# Designing a minibinder against a HicB family antitoxin

The target is a type II toxin-antitoxin system HicB family antitoxin from Euryarchaeota.

Target sequence: MPEVLLNLKIEKLEEGGYLATSEELQGLVAQGRTIAETLEIAQDVARKLIESYQEHGDPLPFDLSETEANTKYSVKIPVGVV

Starting binder sequence: MSELEKRLIRLRRRMRKVRKKMIKETNKASASGSKSAKKAFKLVKEFFELNKEYEEVKRELEQ

Co-folded model of the target and the binder:
Amino acid sequence: MPEVLLNLKIEKLEEGGYLATSEELQGLVAQGRTIAETLEIAQDVARKLIESYQEHGDPLPFDLSETEANTKYSVKIPVGVV
Amino acid sequence: MSELEKRLIRLRRRMRKVRKKMIKETNKASASGSKSAKKAFKLVKEFFELNKEYEEVKRELEQ
């Protein structure tokens, strides 16, 4: 199963928690108590949105970008520390 | 057309409508901060429930 890459904007909320949105995939919204949880939810929402576009024959609002062999990807990951 | 097929079509249409509403509400939340986020989250929950029902109906049709 191929993976596609999606850019997210993550905002820390004043009331606590994090909000994820995407300019590329409008309609994506996810909120969790940590960045890690928010990313998991965002992936699930994104998958369901993409599937809905495809099942209706609607064009996706962005180009799907699959990972490429021999390409280095630089990412930041959330690490929970006690 | 079977009742399951009719239900699948109705679920597709409803999911497309909810998706369009999600786009509108998340655009408002981006423009004005998180004030519209509550509506967007309710729509995401509705979308997930519809998707679950849609997948159940698909499975029944494939049997």

All structures and outcomes here are computed predictions, and no binding has been measured.

## The target's strands and adjoining loop

The first mutant, Ser34Asn/Phe41Ser/Glu55Val, leaves predicted binding essentially unchanged. Phe41, on the binder's second helix, covers target strand residues Leu19, Val29, Ala30 and Gln31, whereas serine forms only a hydrogen bond to Gln31. Binder loop position 34 remains peripheral, and Val55 removes a negative charge near the target's Glu55. Losses and gains may cancel, and the starting design remains the current lead.

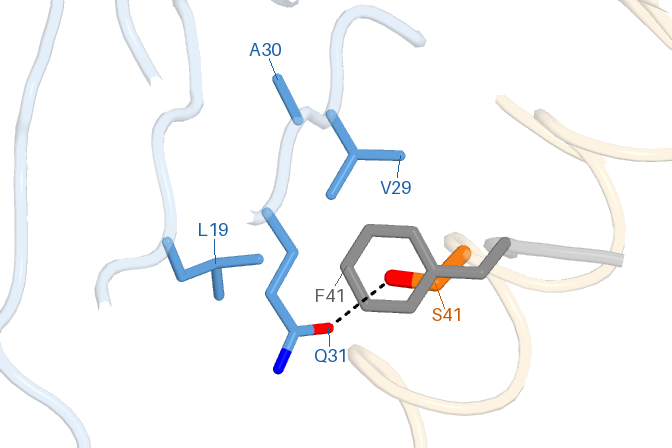
Phe41Ser, with the old side chain in gray, the new in orange, and target Leu19, Val29, Ala30 and Gln31 in blue. The close-ups each come from a single predicted structure, whose polar contacts are dashed; the text counts only contacts that most of the models share.

Arg16His/Thr26Leu/Phe48Trp ranks lower. On the binder's first helix, Arg16 forms a salt bridge with target Asp58, and Thr26 hydrogen-bonds to the backbone of target loop residue Gly27. On its second, Phe48 rests against target Asp44, Val45 and Lys48. The mutant cannot be placed reliably, so lost polar bonds and added bulk are both possible causes.

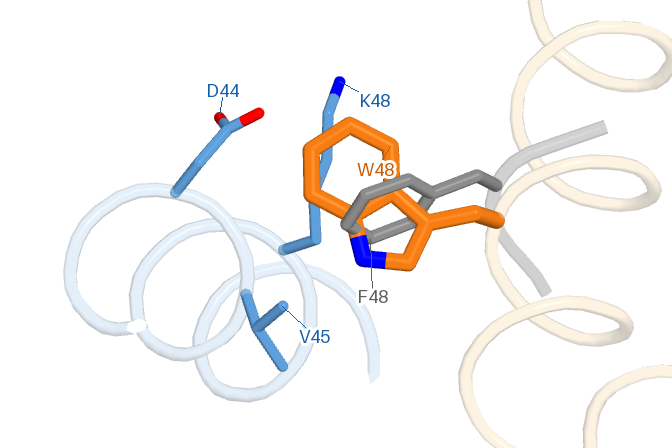
Phe48Trp beside target Asp44, Val45 and Lys48.

## The face of the target helix

Predicted binding is also reduced by Arg19Ala/Met22Ala/Phe48Val. From the binder's first helix, Arg19 lies along target Leu49 and Tyr53, hydrogen-bonds to Ser52 and pairs with Asp58, while binder Met22 meets target Gly27 and Leu49. All three replacements are shorter and plausibly leave this surface uncovered, although the mutant's position is uncertain.

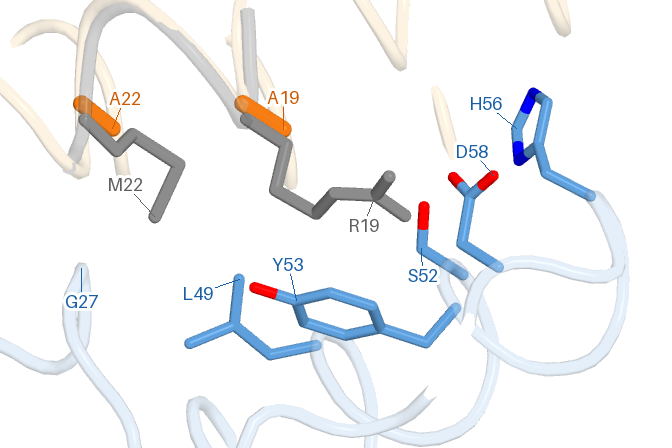
Arg19Ala/Met22Ala, superposed on the earlier pose, near target Gly27, Leu49, Ser52, Tyr53 and Asp58.

The single edit Phe47Glu ranks below the current lead. The ring of Phe47, on the binder's second helix, sits against target Lys48, Leu49 and Ser52. Glutamate gives no dependable complex despite the nearby lysine, suggesting that this patch needs nonpolar cover more than an opposite charge.

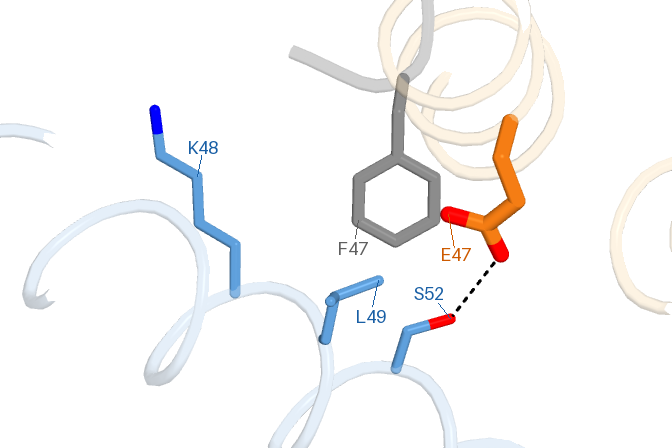
Phe47Glu facing target Lys48, Leu49 and Ser52.

Phe47Ile likewise reduces predicted binding. Isoleucine is nonpolar, yet it yields no settled arrangement on the same patch. Shape therefore seems to matter, as a short, branched side chain may not substitute for a broad, flat ring.

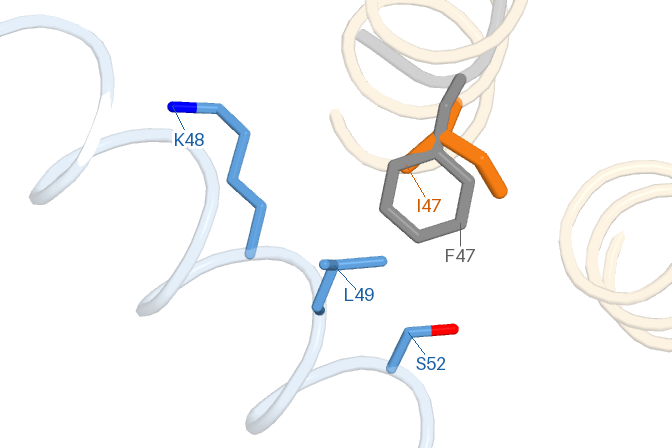
Phe47Ile with target Lys48, Leu49 and Ser52.

Asn51Thr ranks far higher and becomes the current lead. Asn51, a turn beyond Phe47 on the binder, only grazes target Lys48, whereas threonine settles against it, perhaps because its methyl group suits the lysine's hydrocarbon stem. Elsewhere, target His56 gains contact with binder Met15 and a hydrogen bond from binder Arg19, while losing a backbone hydrogen bond with binder Arg12. Target Glu55 fits against binder Lys58 and is no longer close to the binder's own Glu55. The benefit may thus reflect an adjustment across this end of the interface.

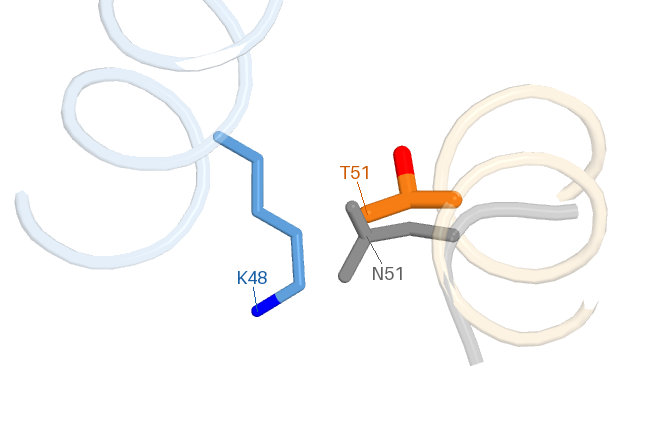
Asn51Thr next to target Lys48.

With Phe47Trp/Phe48Tyr, predicted binding is greatly reduced. The two binder phenylalanines lie side by side on the target helix around Lys48, and their replacements leave the docking unresolved. Larger, more polar rings may fit poorly here, but the two effects cannot be separated.

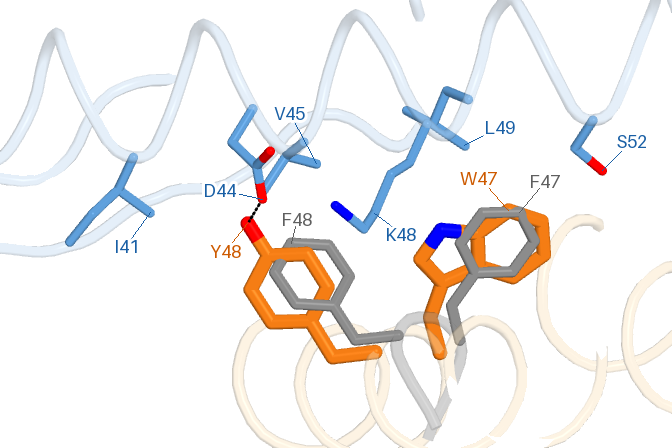
Phe47Trp/Phe48Tyr along target Asp44, Val45, Lys48, Leu49 and Ser52.

## The loops and strands flanking the helix

Arg12Tyr/Arg16Lys/Met22Gln, all on the binder's first helix, ranks far lower. In the current lead, Arg12 touches target His56, and Arg16 bonds to both the His56 backbone and target Asp58. Lysine keeps the charge but may miss that geometry, while glutamine brings a polar amide to the site beside target Leu49. With no trustworthy placement, both explanations are tentative.

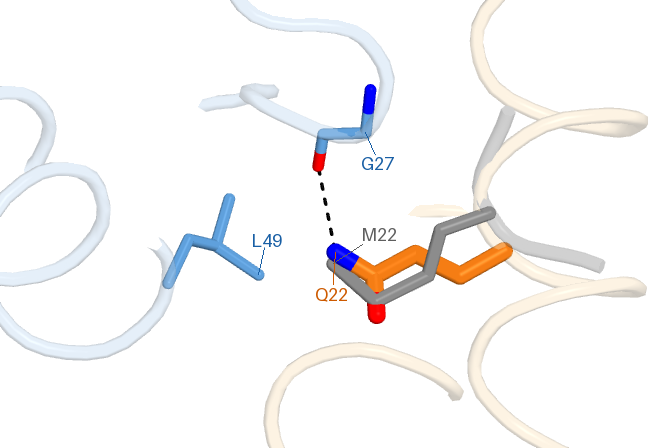
Met22Gln beside target Gly27 and Leu49.

Ser30Leu/Lys35Asn/Phe41Leu improves predicted binding, and all three edits are carried forward. Near the end of the binder's first helix, Leu30 rests on target Thr21, which serine scarcely reaches. Binder Leu41 meets target Val29, Ala30 and Gln31, whereas Phe41 in the Asn51Thr design retains only Gln31. Binder loop position 35 makes no lasting contact in either form, and binder Tyr54 gains contact with target His56. Better nonpolar coverage of the strands is a likely cause, though neither leucine can be credited alone.

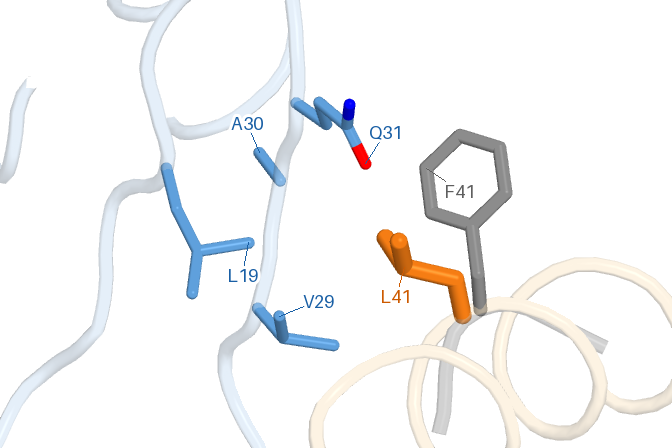
Phe41Leu over target Leu19, Val29, Ala30 and Gln31.

Thr26Leu/Val44Thr/Phe48Val ranks lower than this new lead. Binder Leu26 keeps contact with target Gly27 and Val29 and adds Thr21, but it has no hydroxyl for the Gly27 hydrogen bond. On the binder's second helix, Thr44 preserves the contact with target Val45, while the shorter Val48 loses it and retains only target Lys48. Either loss could contribute, as could rearranged contacts around target His56.

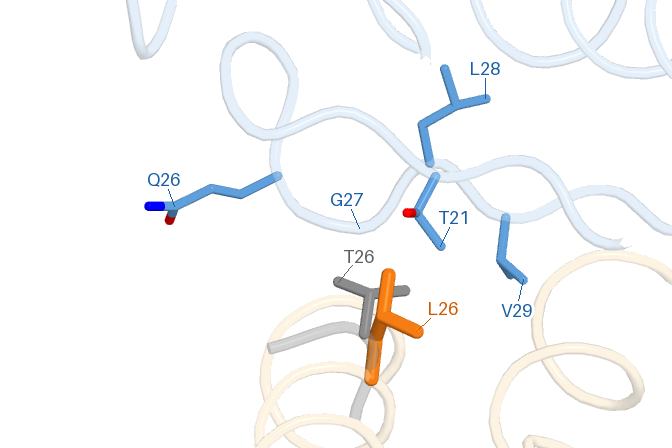
Thr26Leu among target Thr21, Gln26, Gly27, Leu28 and Val29.

## The target helix from Lys48 to Glu55

Repeated in the current lead, Phe47Ile sharply reduces predicted binding. The binder's ring still covers target Lys48, Leu49 and Ser52, and isoleucine again leaves the complex poorly defined. The accumulated edits apparently do not relieve the need for that ring.

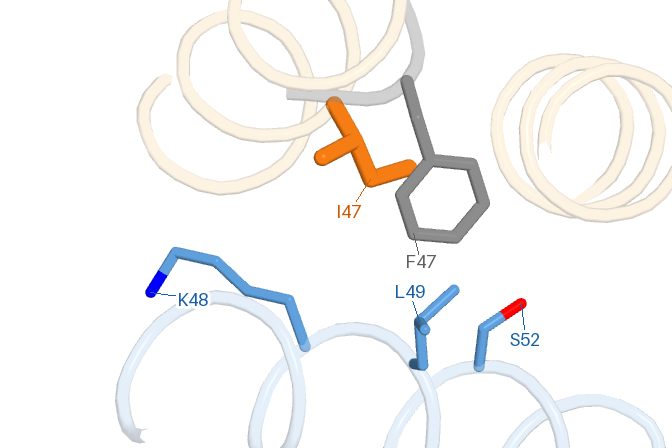
Phe47Ile opposite target Lys48, Leu49 and Ser52.

The mutant Thr51Asn/Lys58Leu ranks far lower. Leucine cannot form the salt bridge that Lys58, late in the binder's second helix, makes with target Glu55, and no reliable complex emerges. The other edit reverses an earlier gain, although binder Thr51 has no persistent contact in the current lead. The cost cannot be assigned to either edit alone.

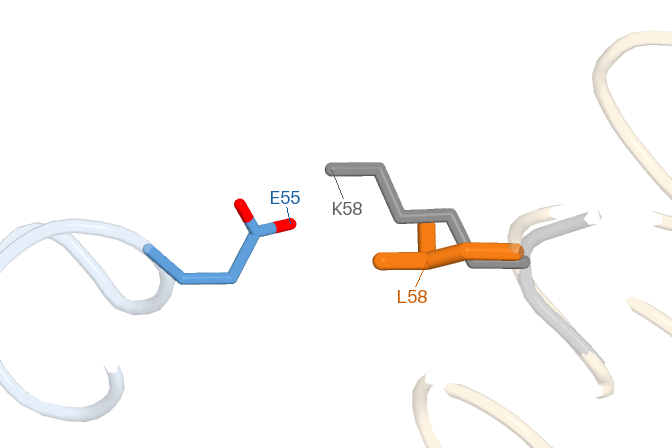
Lys58Leu, superposed on the earlier pose, near target Glu55.

## The Gly27 loop and neighbouring surfaces

Predicted binding is much reduced for Thr26Ser/Leu30Ser/Phe48Lys. The serines remove nonpolar groups that meet target Val29 and Thr21, and lysine introduces a positive charge where the binder faces target Val45 and Lys48. Lost packing and repulsion are plausible, but the new contacts cannot be established.

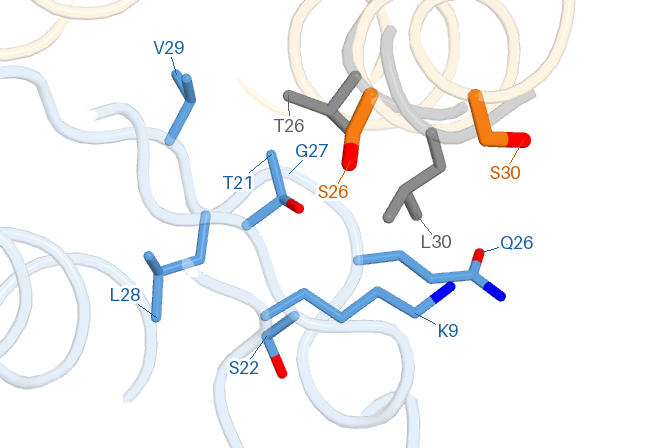
Thr26Ser/Leu30Ser, overlaid on the earlier pose, near target Thr21, Gly27 and Val29.

Thr26Asp alone ranks far lower. Aspartate keeps the hydrogen bond to the backbone of target Gly27 but loses threonine's contact with target Val29. Farther away, binder Met15 parts from target His56, and binder Arg16 loses its hydrogen bond there. The Gly27 bond thus appears insufficient by itself, and a charge may be costly beside the nonpolar valine.

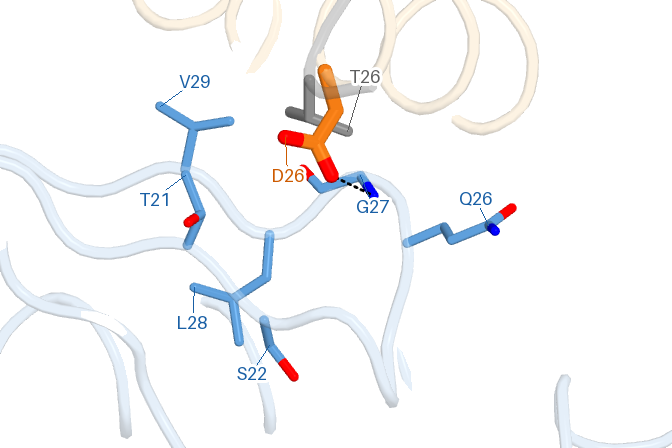
Thr26Asp beside target Thr21, Gln26, Gly27 and Val29.

Arg19Leu/Gly33Gln/Phe47Leu strongly reduces predicted binding. Leucine cannot reproduce binder Arg19's bonds to target Ser52, His56 and Asp58, and Leu47 removes the ring from the target helix. Binder loop residue Gly33 has no stable contact, making the two leucines the likelier causes, though the mutant's docking is too uncertain to confirm this.

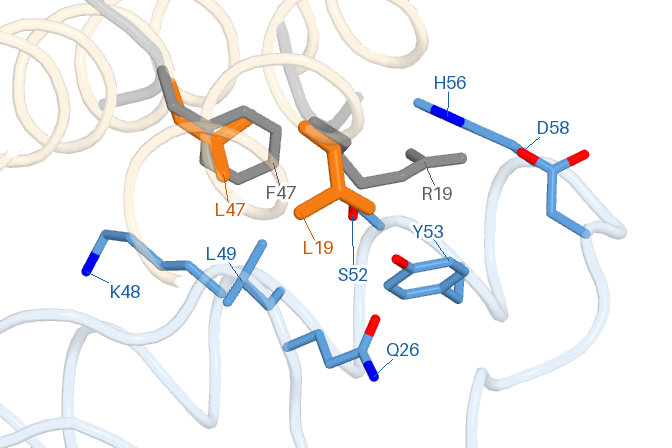
Arg19Leu/Phe47Leu, overlaid on the earlier pose, with target Lys48, Leu49, Ser52, His56 and Asp58.

Leu30Asp/Gly33Leu/Leu41Lys also ranks far below the current lead. Binder Asp30 loses target Thr21, and Lys41 keeps target Gln31 while giving up Val29 and Ala30. Binder position 33 still makes no steady contact. The charged side chains probably suit the strand surface poorly, and some contacts with target His56 and Asp58 disappear as well.

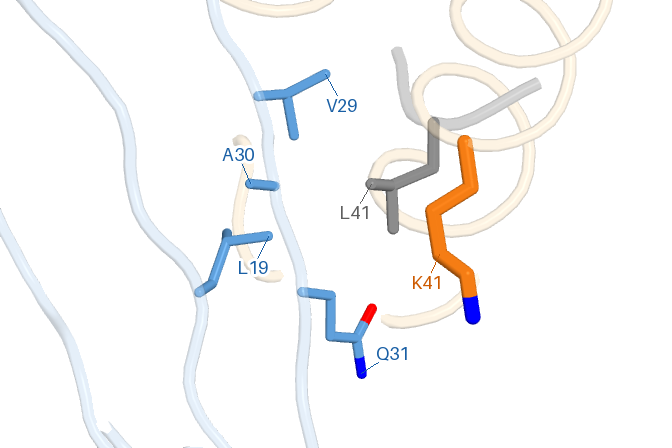
Leu41Lys above target Leu19, Val29, Ala30 and Gln31.

## The surface around Val29 and Val45

Arg12Thr/Phe48Leu ranks higher and becomes the current lead. Binder Thr12 still touches target His56, and Leu48 still meets target Val45 and Lys48, so the edited residues' contacts do not explain the gain. Elsewhere, binder Leu41, Val44 and Thr51 gain contacts with target Leu19, Val29 and Lys48, respectively. The smaller leucine may let the second helix seat more closely, but its effect is not isolated.

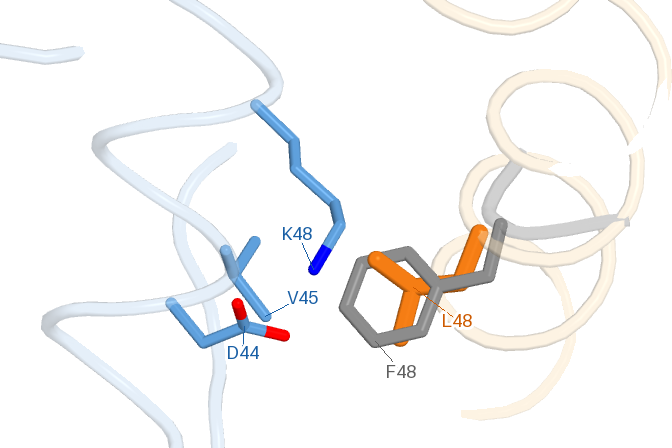
Phe48Leu against target Asp44, Val45 and Lys48.

Val44Thr leaves predicted binding about the same and is not retained. Threonine, close to valine in shape, keeps the contact with target Val45 and loses that with Val29, which suggests that the latter adds little from this position.

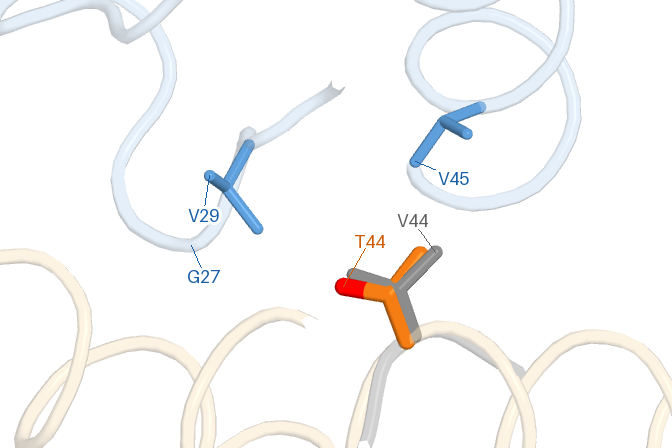
Val44Thr near target Gly27, Val29 and Val45.

## The interface as a whole

The best design carries Arg12Thr/Ser30Leu/Lys35Asn/Phe41Leu/Phe48Leu/Asn51Thr. It ranks far higher than the start, and its interface is predicted with confidence.

Final binder sequence: MSELEKRLIRLTRRMRKVRKKMIKETNKALASGSNSAKKALKLVKEFLELTKEYEEVKRELEQ

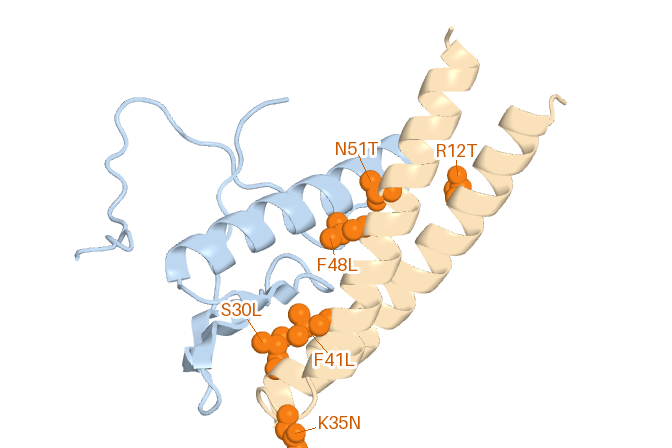
The final complex, with the target in pale blue, the binder in pale orange and the side chains that differ from the start as orange spheres.

Against the target helix, the predictions favor binder Phe47 beside Leu48 and Thr51, with Met22 reaching target Leu49. Single edits support Phe47 and Thr51 most directly. Over the target strands, they favor leucines at binder positions 30 and 41, while position 44 accepts valine or threonine. At binder position 26 they favor threonine, which offers both a hydrogen bond to target Gly27 and nonpolar contact with Val29. The higher-ranking designs also keep binder Arg16 and Arg19 paired with target Asp58, and binder Tyr54 and Lys58 bonded to target Glu55.

The predictions most clearly disfavor glutamate or isoleucine at binder position 47 and aspartate at 26. Less certainly, because these edits come in combinations, they disfavor charges at 30, 41 or 48, valine or larger rings at 48, and the loss of Met22 or the salt-bridging side chains.